# Designing a minibinder for a TerB family protein

The target is a TerB family tellurite resistance protein from Bacteroidales. Its binding site is mostly helical, with short stretches of loop.

Target sequence: MNLDLSYKEKIAILYAIKCMMAADGTVVSQEMDLLNKICSMMHVGQNEFNQALEMQNETAVHILKDMSQDKRNLLAYFLQDMARVDGHIDDRERMYFLKLNEALKFTNLHNI

Starting binder, 85 residues: DEEFERRLDEVYDALERASPKNFDRFREALERFAEEVRERSGSREERREIREEGFRVLRELFRDSGISDFAAQFAVWQFFNYLVN

The predicted pose of the binder on its target:
Amino acid sequence: MNLDLSYKEKIAILYAIKCMMAADGTVVSQEMDLLNKICSMMHVGQNEFNQALEMQNETAVHILKDMSQDKRNLLAYFLQDMARVDGHIDDRERMYFLKLNEALKFTNLHNI
Amino acid sequence: DEEFERRLDEVYDALERASPKNFDRFREALERFAEEVRERSGSREERREIREEGFRVLRELFRDSGISDFAAQFAVWQFFNYLVN
Repeated sequence: MNLDLSYKEKIAILYAIKCMMAADGTVVSQEMDLLNKICSMMHVGQNEFNQALEMQNETAVHILKDMSQDKRNLLAYFLQDMARVDGHIDDRERMYFLKLNEALKFTNLHNI
Repeated sequence: DEEFERRLDEVYDALERASPKNFDRFREALERFAEEVRERSGSREERREIREEGFRVLRELFRDSGISDFAAQFAVWQFFNYLVN
């Protein structure tokens, strides 16, 4: 699985994922395991991870909007996996996802 | 106070899962910076600086231990954000 994500695209995708994970202030073990798996799949290094924690929201959204549809759909896939990982979807996570969908126009949505 | 203890337990669990062998080193570093924030944080700039230093120290401990568990690093980062807000 590799869409030739650029350095900045990996950071912006990881930023979005961590925002969903942080939405309720709680991090469960299944979310932690999935985050590590996603970072491995994207070949995230320490520098990308560090920058994702500090990236500004407007910068991240700008990068995500400029991505190809296939890359935006990869993000949607990761977010849907993360939202479902513990068998329920928190309302704050759902609202974050819906807000991001308004900006990015995902085309691979499943009920979330 | 109960939220502090709950969040501290969560980050302890994450650190122990990442490396049981290195848990005491991680816990000691985490507790040092948590105490420093509670004792010395008077301004937004000072709290931000303590958070950045604490996270830097813990990242270096992960690197020195050969551990790249990003989820554990995220748990630490989130705990420090809780402390300074």

The site offers hydrophobic side chains such as Met21, Met32, Leu35, Phe49 and Leu53, polar ones such as Asp33, Asn36 and Gln46, and a loop that includes Asp24 to Val27. The binder meets it mainly through helix 4, with additions from helices 1 and 3.

Every structure and binding change described here is predicted by a computational model rather than observed. Each trial makes substitutions in the parent sequence, meaning the best binder so far, and is compared with it.

## 1. A14M/A72L

How does A14M/A72L rate as a change to binding?

Prediction: Very harmful, most likely. Binder Ala14 in helix 1 rests against target Met32, which Ala72 in helix 4 just grazes. With both enlarged, the model cannot place the binder reliably. Crowding around Met32 is a plausible cause. The starting design remains the parent sequence.

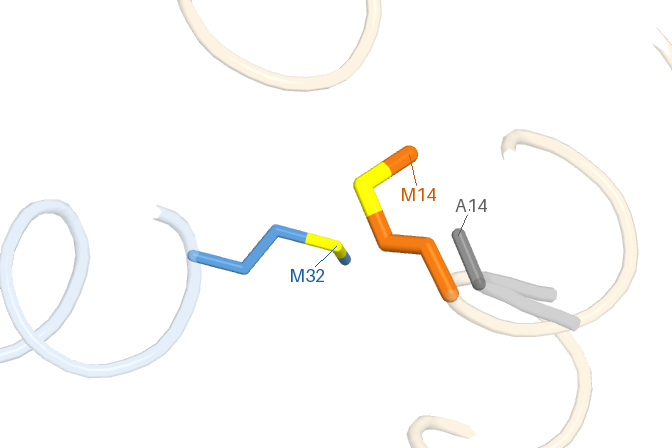
A14M overlaid on the parent pose near target Met32, with the old side chain gray, the new one orange and the target blue. Throughout, dashed lines are the polar contacts of just the one model drawn; only those that persist from model to model count as bonds in the text.

## 2. Q73L/W77H

Is Q73L/W77H bad news for binding?

Prediction: Yes, modelled binding suffers badly. In binder helix 4, Leu73 keeps Gln73's contact with target Phe49 but cannot make its hydrogen bond to target Gln46. His77, smaller than tryptophan, still reaches target Leu53 but loses Lys18.

Elsewhere, binder Phe74 gains contact with target Phe49, while packing against target Ser29 and hydrogen bonds to Asn50 and Gly25 disappear. Giving up both an amide and a broad ring probably loosens the fit. Neither substitution is kept.

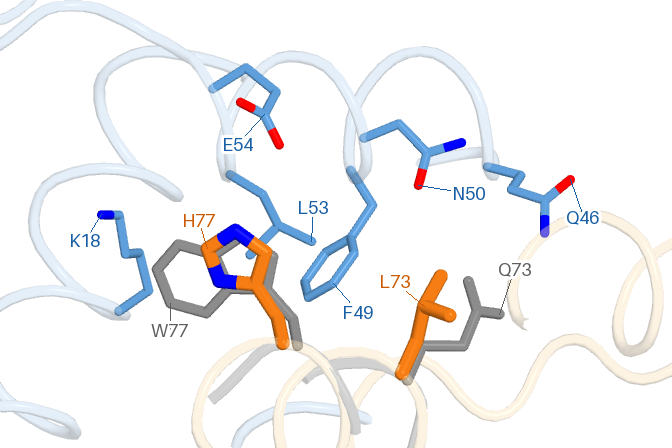
Q73L/W77H with target Lys18, Gln46, Phe49 and Leu53.

## 3. A71M/A72V

If A71M/A72V were adopted, would it be worth keeping?

Prediction: No, predicted binding declines steeply. Binder Ala71 in helix 4 sits against target Met32 and Leu35, and its backbone hydrogen-bonds to Asn36. The variant has no dependable bound arrangement. Such a close approach may leave no room for methionine, although the branched valine next door could also disturb the helix.

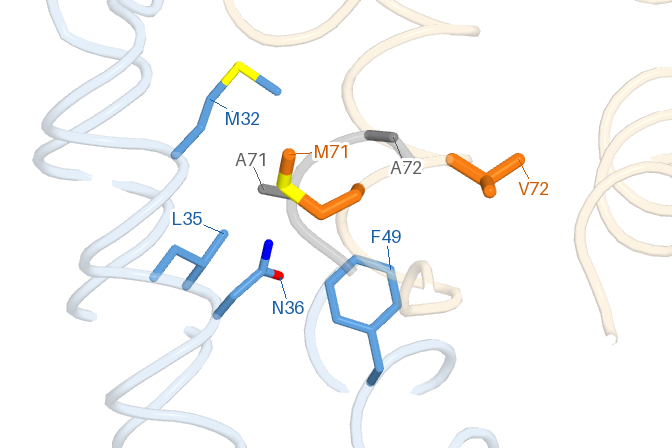
A71M/A72V overlaid on the parent pose, with target Met32, Leu35, Asn36 and Phe49.

## 4. R6D/Q78S

How should R6D/Q78S be rated?

Prediction: Most likely very harmful to binding. Binder Arg6 in helix 1 only brushes target Thr26, while Gln78 in helix 4 hydrogen-bonds to the backbone of target Gly25. No trustworthy complex emerges afterward. Serine may be too short to reach this loop, and aspartate adds negative charge to an already acidic part of the binder.

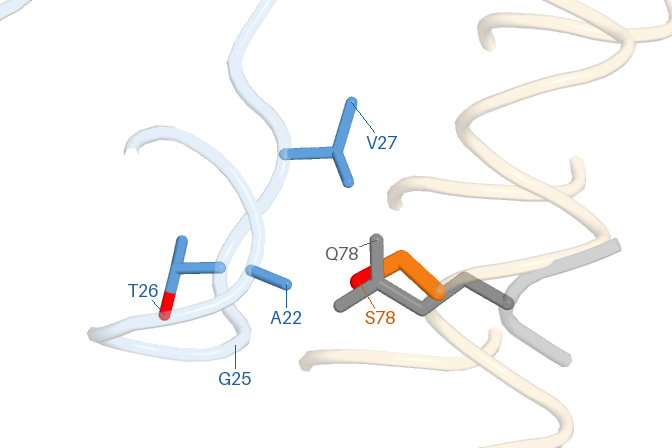
Q78S with target Ala22, Gly25, Thr26 and Val27.

## 5. R59L/A71S

Does R59L/A71S spell trouble for binding?

Prediction: Yes, computed binding suffers heavily. Leucine cannot reproduce the hydrogen bond from binder Arg59 in helix 3 to target Asn50. Serine puts a hydroxyl where binder Ala71 faces the hydrophobic target residues Met32 and Leu35. The binder's placement becomes uncertain. Burying that hydroxyl may be costly, but the two effects cannot be separated.

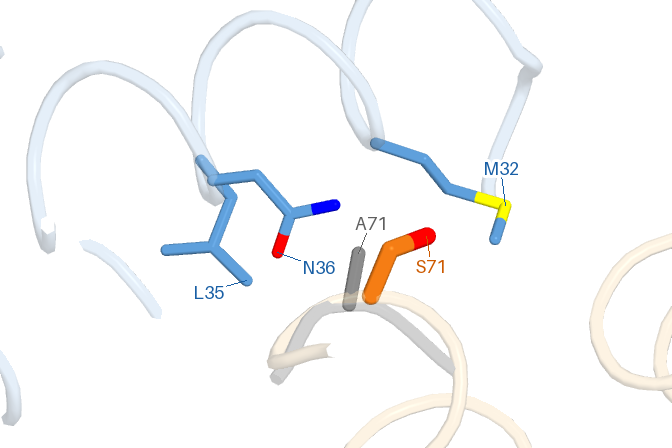
A71S overlaid on the parent pose, with target Met32, Leu35 and Asn36.

## 6. R6T/Q73I

Would R6T/Q73I be worth keeping for binding?

Prediction: No, expected binding falls sharply, and the model settles on no convincing complex. Binder Arg6 is peripheral, whereas Gln73 hydrogen-bonds to target Gln46 and lies against Phe49. Isoleucine, like leucine in trial 2, cannot make that bond, which suggests that position 73 benefits from a polar tip.

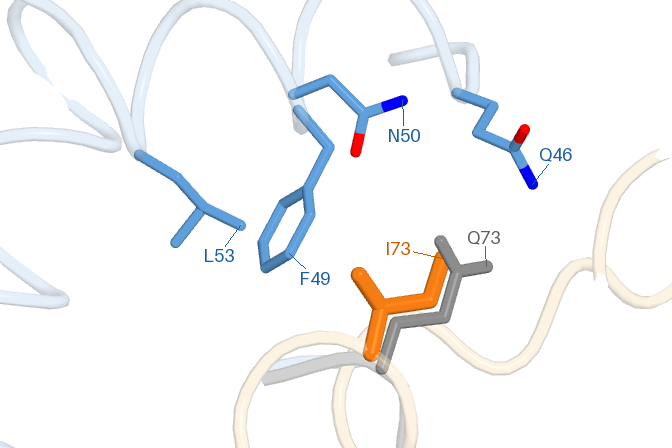
Q73I with target Gln46, Phe49, Asn50 and Leu53.

## 7. F70T/Q78M

How does F70T/Q78M rate as a modification?

Prediction: Severely harmful, most likely. In helix 4, binder Phe70 nestles among target Cys39, Val44, Gly45, Gln46 and Phe49. Threonine is probably too small to cover that surface, and methionine at binder position 78 has no side-chain donor for the target's loop backbone. The variant cannot be placed with confidence.

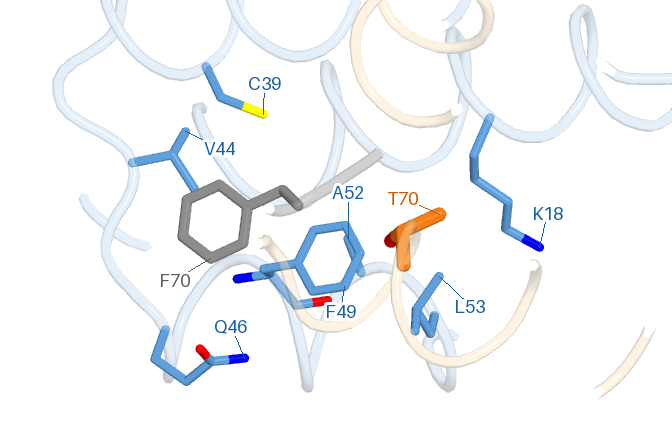
F70T overlaid on the parent pose, with target Cys39, Val44, Gln46 and Phe49.

## 8. A14G/R17I

Is A14G/R17I bad news for the interface?

Prediction: Yes, modelled binding drops far below the parent's. In helix 1, binder Ala14 touches target Met32, while Arg17 leans on target Ser29 and forms a salt bridge with Asp33. Glycine removes the methyl group and isoleucine the charge. No reliable arrangement remains, perhaps because helix 1 loses both holds together.

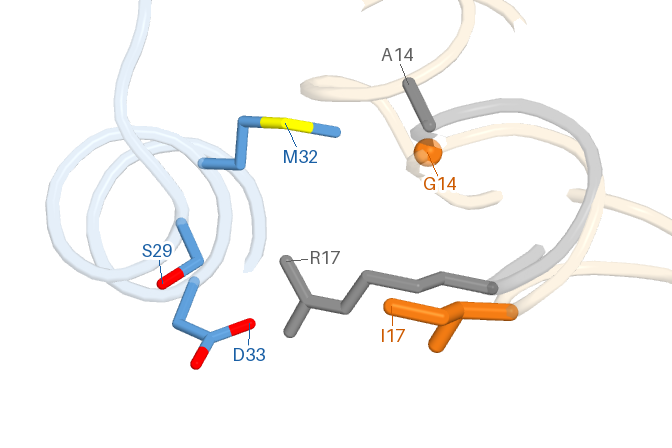
A14G/R17I overlaid on the parent pose, with target Ser29, Met32 and Asp33.

## 9. A71Q/F74H

If adopted, would A71Q/F74H earn its place?

Prediction: No, predicted binding declines greatly, leaving no well-defined complex. Binder Phe74 in helix 4 fits among target Lys18, Met21, Ala22, Val27 and Leu35. This largely hydrophobic patch probably suits phenylalanine better than the more polar histidine. Glutamine may also be too bulky at binder position 71.

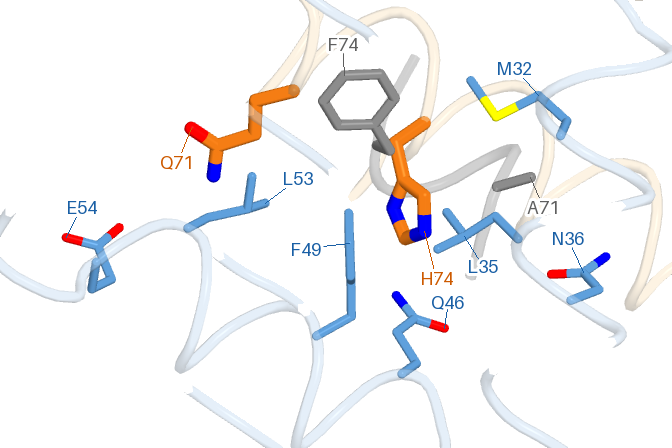
A71Q/F74H with target Met32, Leu35, Asn36 and Phe49.

## 10. R6F/R51H

What rating does R6F/R51H deserve?

Prediction: Very harmful to binding, most likely. Binder Arg6 hardly reaches target Thr26, and Arg51 in helix 3 has no consistent partner on the target. Even so, the model loses confidence in where the binder sits. The contacts do not explain this result.

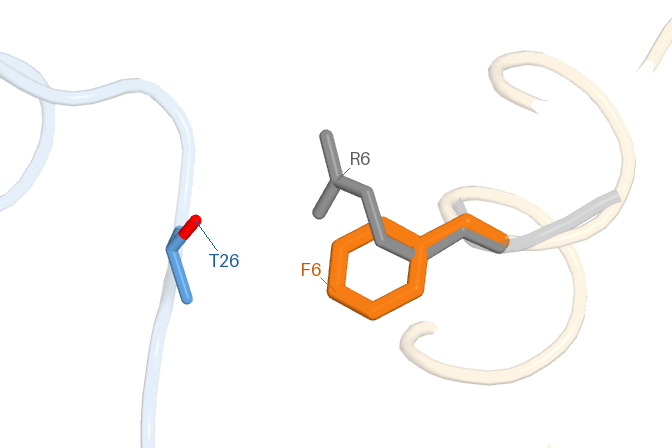
R6F overlaid on the parent pose beside target Thr26.

## 11. R59G/D69E

Does binding suffer with R59G/D69E?

Prediction: Yes, it is expected to suffer greatly. Binder Arg59 hydrogen-bonds to target Asn50, and Asp69, in the loop before helix 4, to target Asn36. The variant finds no secure position. Glutamate's extra length may spoil the Asn36 bond, or glycine may destabilize helix 3.

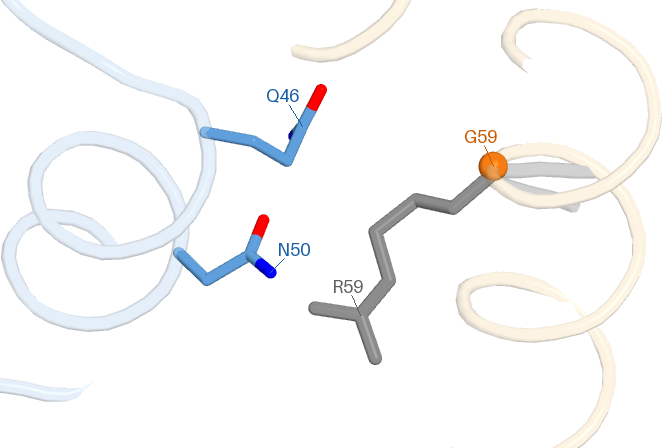
R59G overlaid on the parent pose, with target Gln46 and Asn50.

## 12. R51L/A72R

Is R51L/A72R worth carrying forward?

Prediction: No, computed binding is far weaker, and the bound arrangement is uncertain. Binder Arg51 makes no lasting target contact, and Ala72 only skims target Met32, so lost contacts explain little. Arginine may be too large at position 72, consistent with trials 1 and 3, though each includes a second substitution.

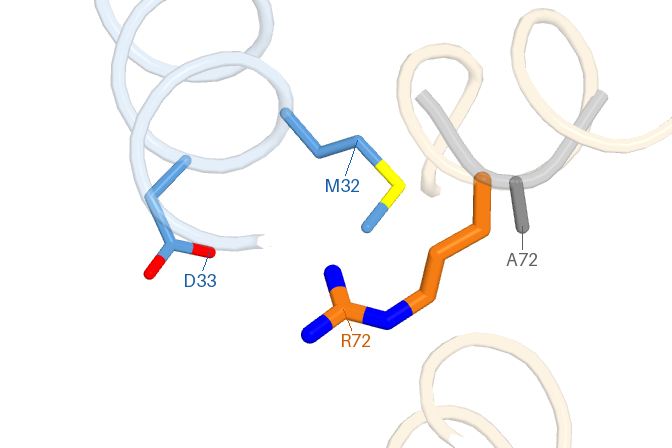
A72R with target Met32 and Asp33.

## 13. F70K/F74G

How does F70K/F74G rate for binding?

Prediction: Strongly harmful, most likely. Binder Phe70 and Phe74 together cover much of the target's hydrophobic surface, including Met21, Leu35 and Phe49. Lysine replaces one ring with a flexible, charged chain, and glycine removes the other. Losing this core plausibly explains why no credible complex is found.

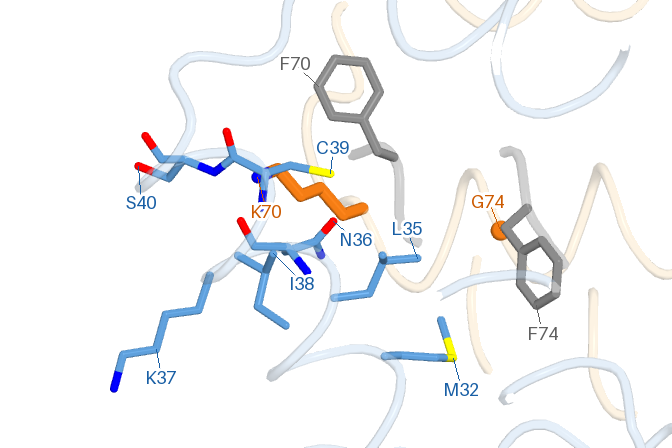
F70K/F74G overlaid on the parent pose, with target Met32, Leu35, Asn36 and Cys39.

## 14. E10K/F70A

Is E10K/F70A bad news for binding?

Prediction: Yes, predicted binding suffers severely, with no dependable placement. Binder Glu10 in helix 1 lies at the fringe of the target's Gly25 to Val27 loop, and the effect of reversing its charge is unclear. Alanine at binder position 70 probably leaves a gap beside target Cys39 and Phe49.

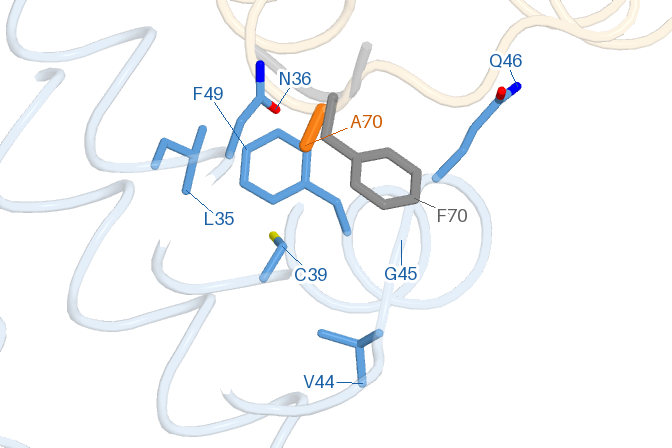
F70A with target Cys39, Val44, Gly45, Gln46 and Phe49.

## 15. R51N/R59L

Would R51N/R59L be worth adopting?

Prediction: No, modelled binding declines sharply. Binder helix 3 loses two arginines, of which only Arg59 steadily touches the target, at Asn50. The resulting complex is too uncertain to reveal a cause. Every replacement of Arg51 so far accompanies a large loss, so it might matter to the binder's fold or charge balance. The parent sequence is still the starting design.

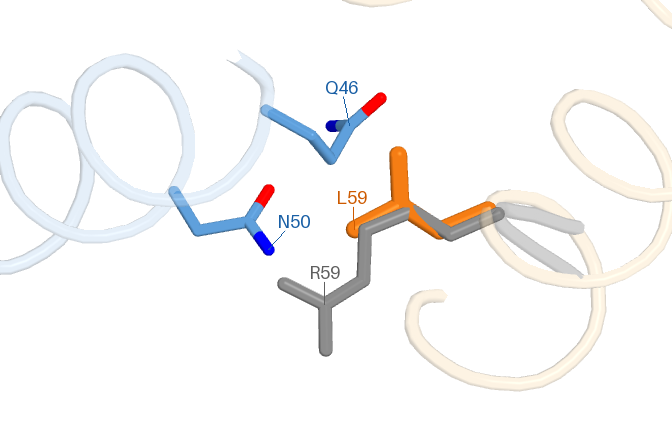
R59L overlaid on the parent pose, with target Gln46 and Asn50.

## 16. R59A/A71G

How does R59A/A71G rate as a change to binding?

Prediction: Beneficial, most likely. Binder Ala59 gives up target Asn50 and only grazes Gln46. Gly71 loses alanine's packing against target Met32 and Leu35 but keeps the backbone hydrogen bond to Asn36. Meanwhile, binder Phe55 gains contact with target Phe49, and Gln78 trades its hydrogen bond to target Gly25 for packing against Val27.

Smaller side chains may let the helices settle into a better fit, though neither substitution can be credited alone. The Asn50 bond appears dispensable, so its loss is unlikely to explain trials 5, 11 and 15 by itself. Both substitutions enter the parent sequence.

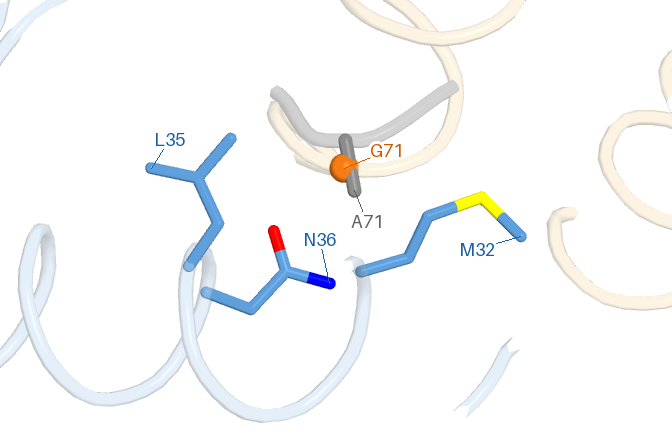
A71G with target Met32, Leu35 and Asn36.

## 17. F55L/Q78K

Is F55L/Q78K bad news for binding?

Prediction: No, good news: predicted binding rises. In the parent, binder Gln78 rests against target Ala22 and Val27. Lys78 forms a salt bridge with target Asp24, hydrogen-bonds to the backbones of Met21 and Asp24, and lies along Gly25 and Val27. In helix 3, binder Leu55 loses phenylalanine's contact with target Phe49 and only brushes Leu53. Binder Trp77 gains target Ala22, while binder Arg7 loses its hydrogen bond to target Gly25.

Lysine's long chain and positive tip seem well matched to the loop's carboxylate and backbone oxygens, although its effect is not isolated from that of F55L. Both substitutions are kept.

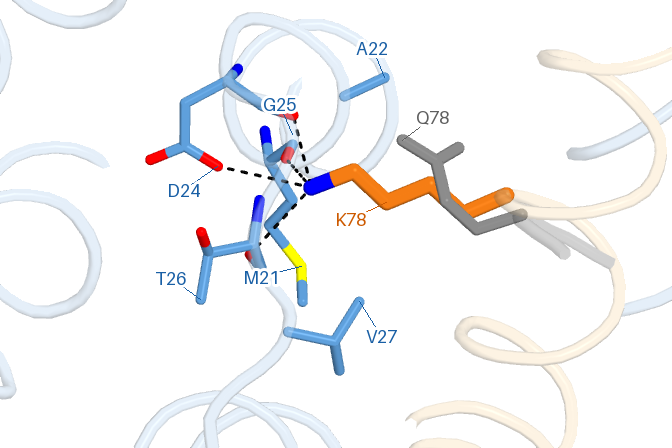
Q78K with target Met21, Asp24, Gly25 and Val27.

## The resulting design

The best design carries F55L/R59A/A71G/Q78K. It is predicted to bind far better than the starting design, with a confidently modelled interface.

Final sequence: DEEFERRLDEVYDALERASPKNFDRFREALERFAEEVRERSGSREERREIREEGLRVLAELFRDSGISDFGAQFAVWKFFNYLVN

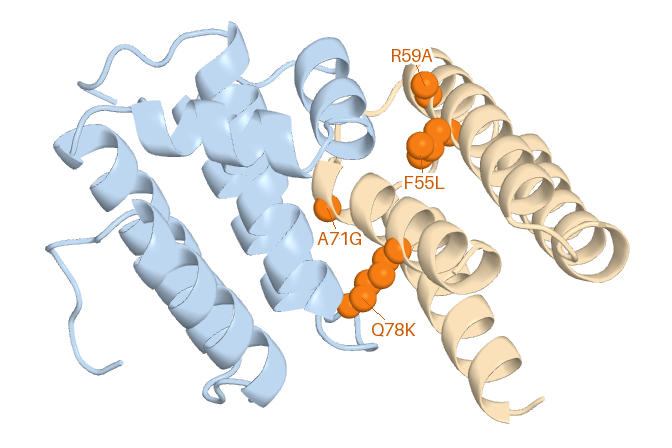
The whole final complex, with the target pale blue, the binder pale orange and the side chains that differ from the start as orange spheres.

## What this target wants from a binder

The predictions favor an interface carried by aromatic side chains on binder helix 4. Phe70 covers the target surface around Cys39, Val44 and Phe49, Phe74 meets target Lys18, Met21 and Leu35, and Trp77 spans target Lys18, Ala22 and Leu53.

Around that core, they favor matched polar partners: binder Lys78 for target Asp24 and the nearby backbone, Gln73 for target Gln46, Asp69 for target Asn36, and Arg17 for target Asp33. A very small residue suits binder position 71, where the backbone approaches target Asn36. The best design has glycine there, alanine at positions 14, 59 and 72, and leucine at 55.

The predictions argue against shrinking the helix 4 aromatics, adding bulk at binder positions 14, 71 or 72, and making position 73 hydrophobic. Replacing binder Arg6 or Arg51 also looks risky despite their scant contact with the target. Because every trial changes two residues, each of these single-position preferences remains an inference.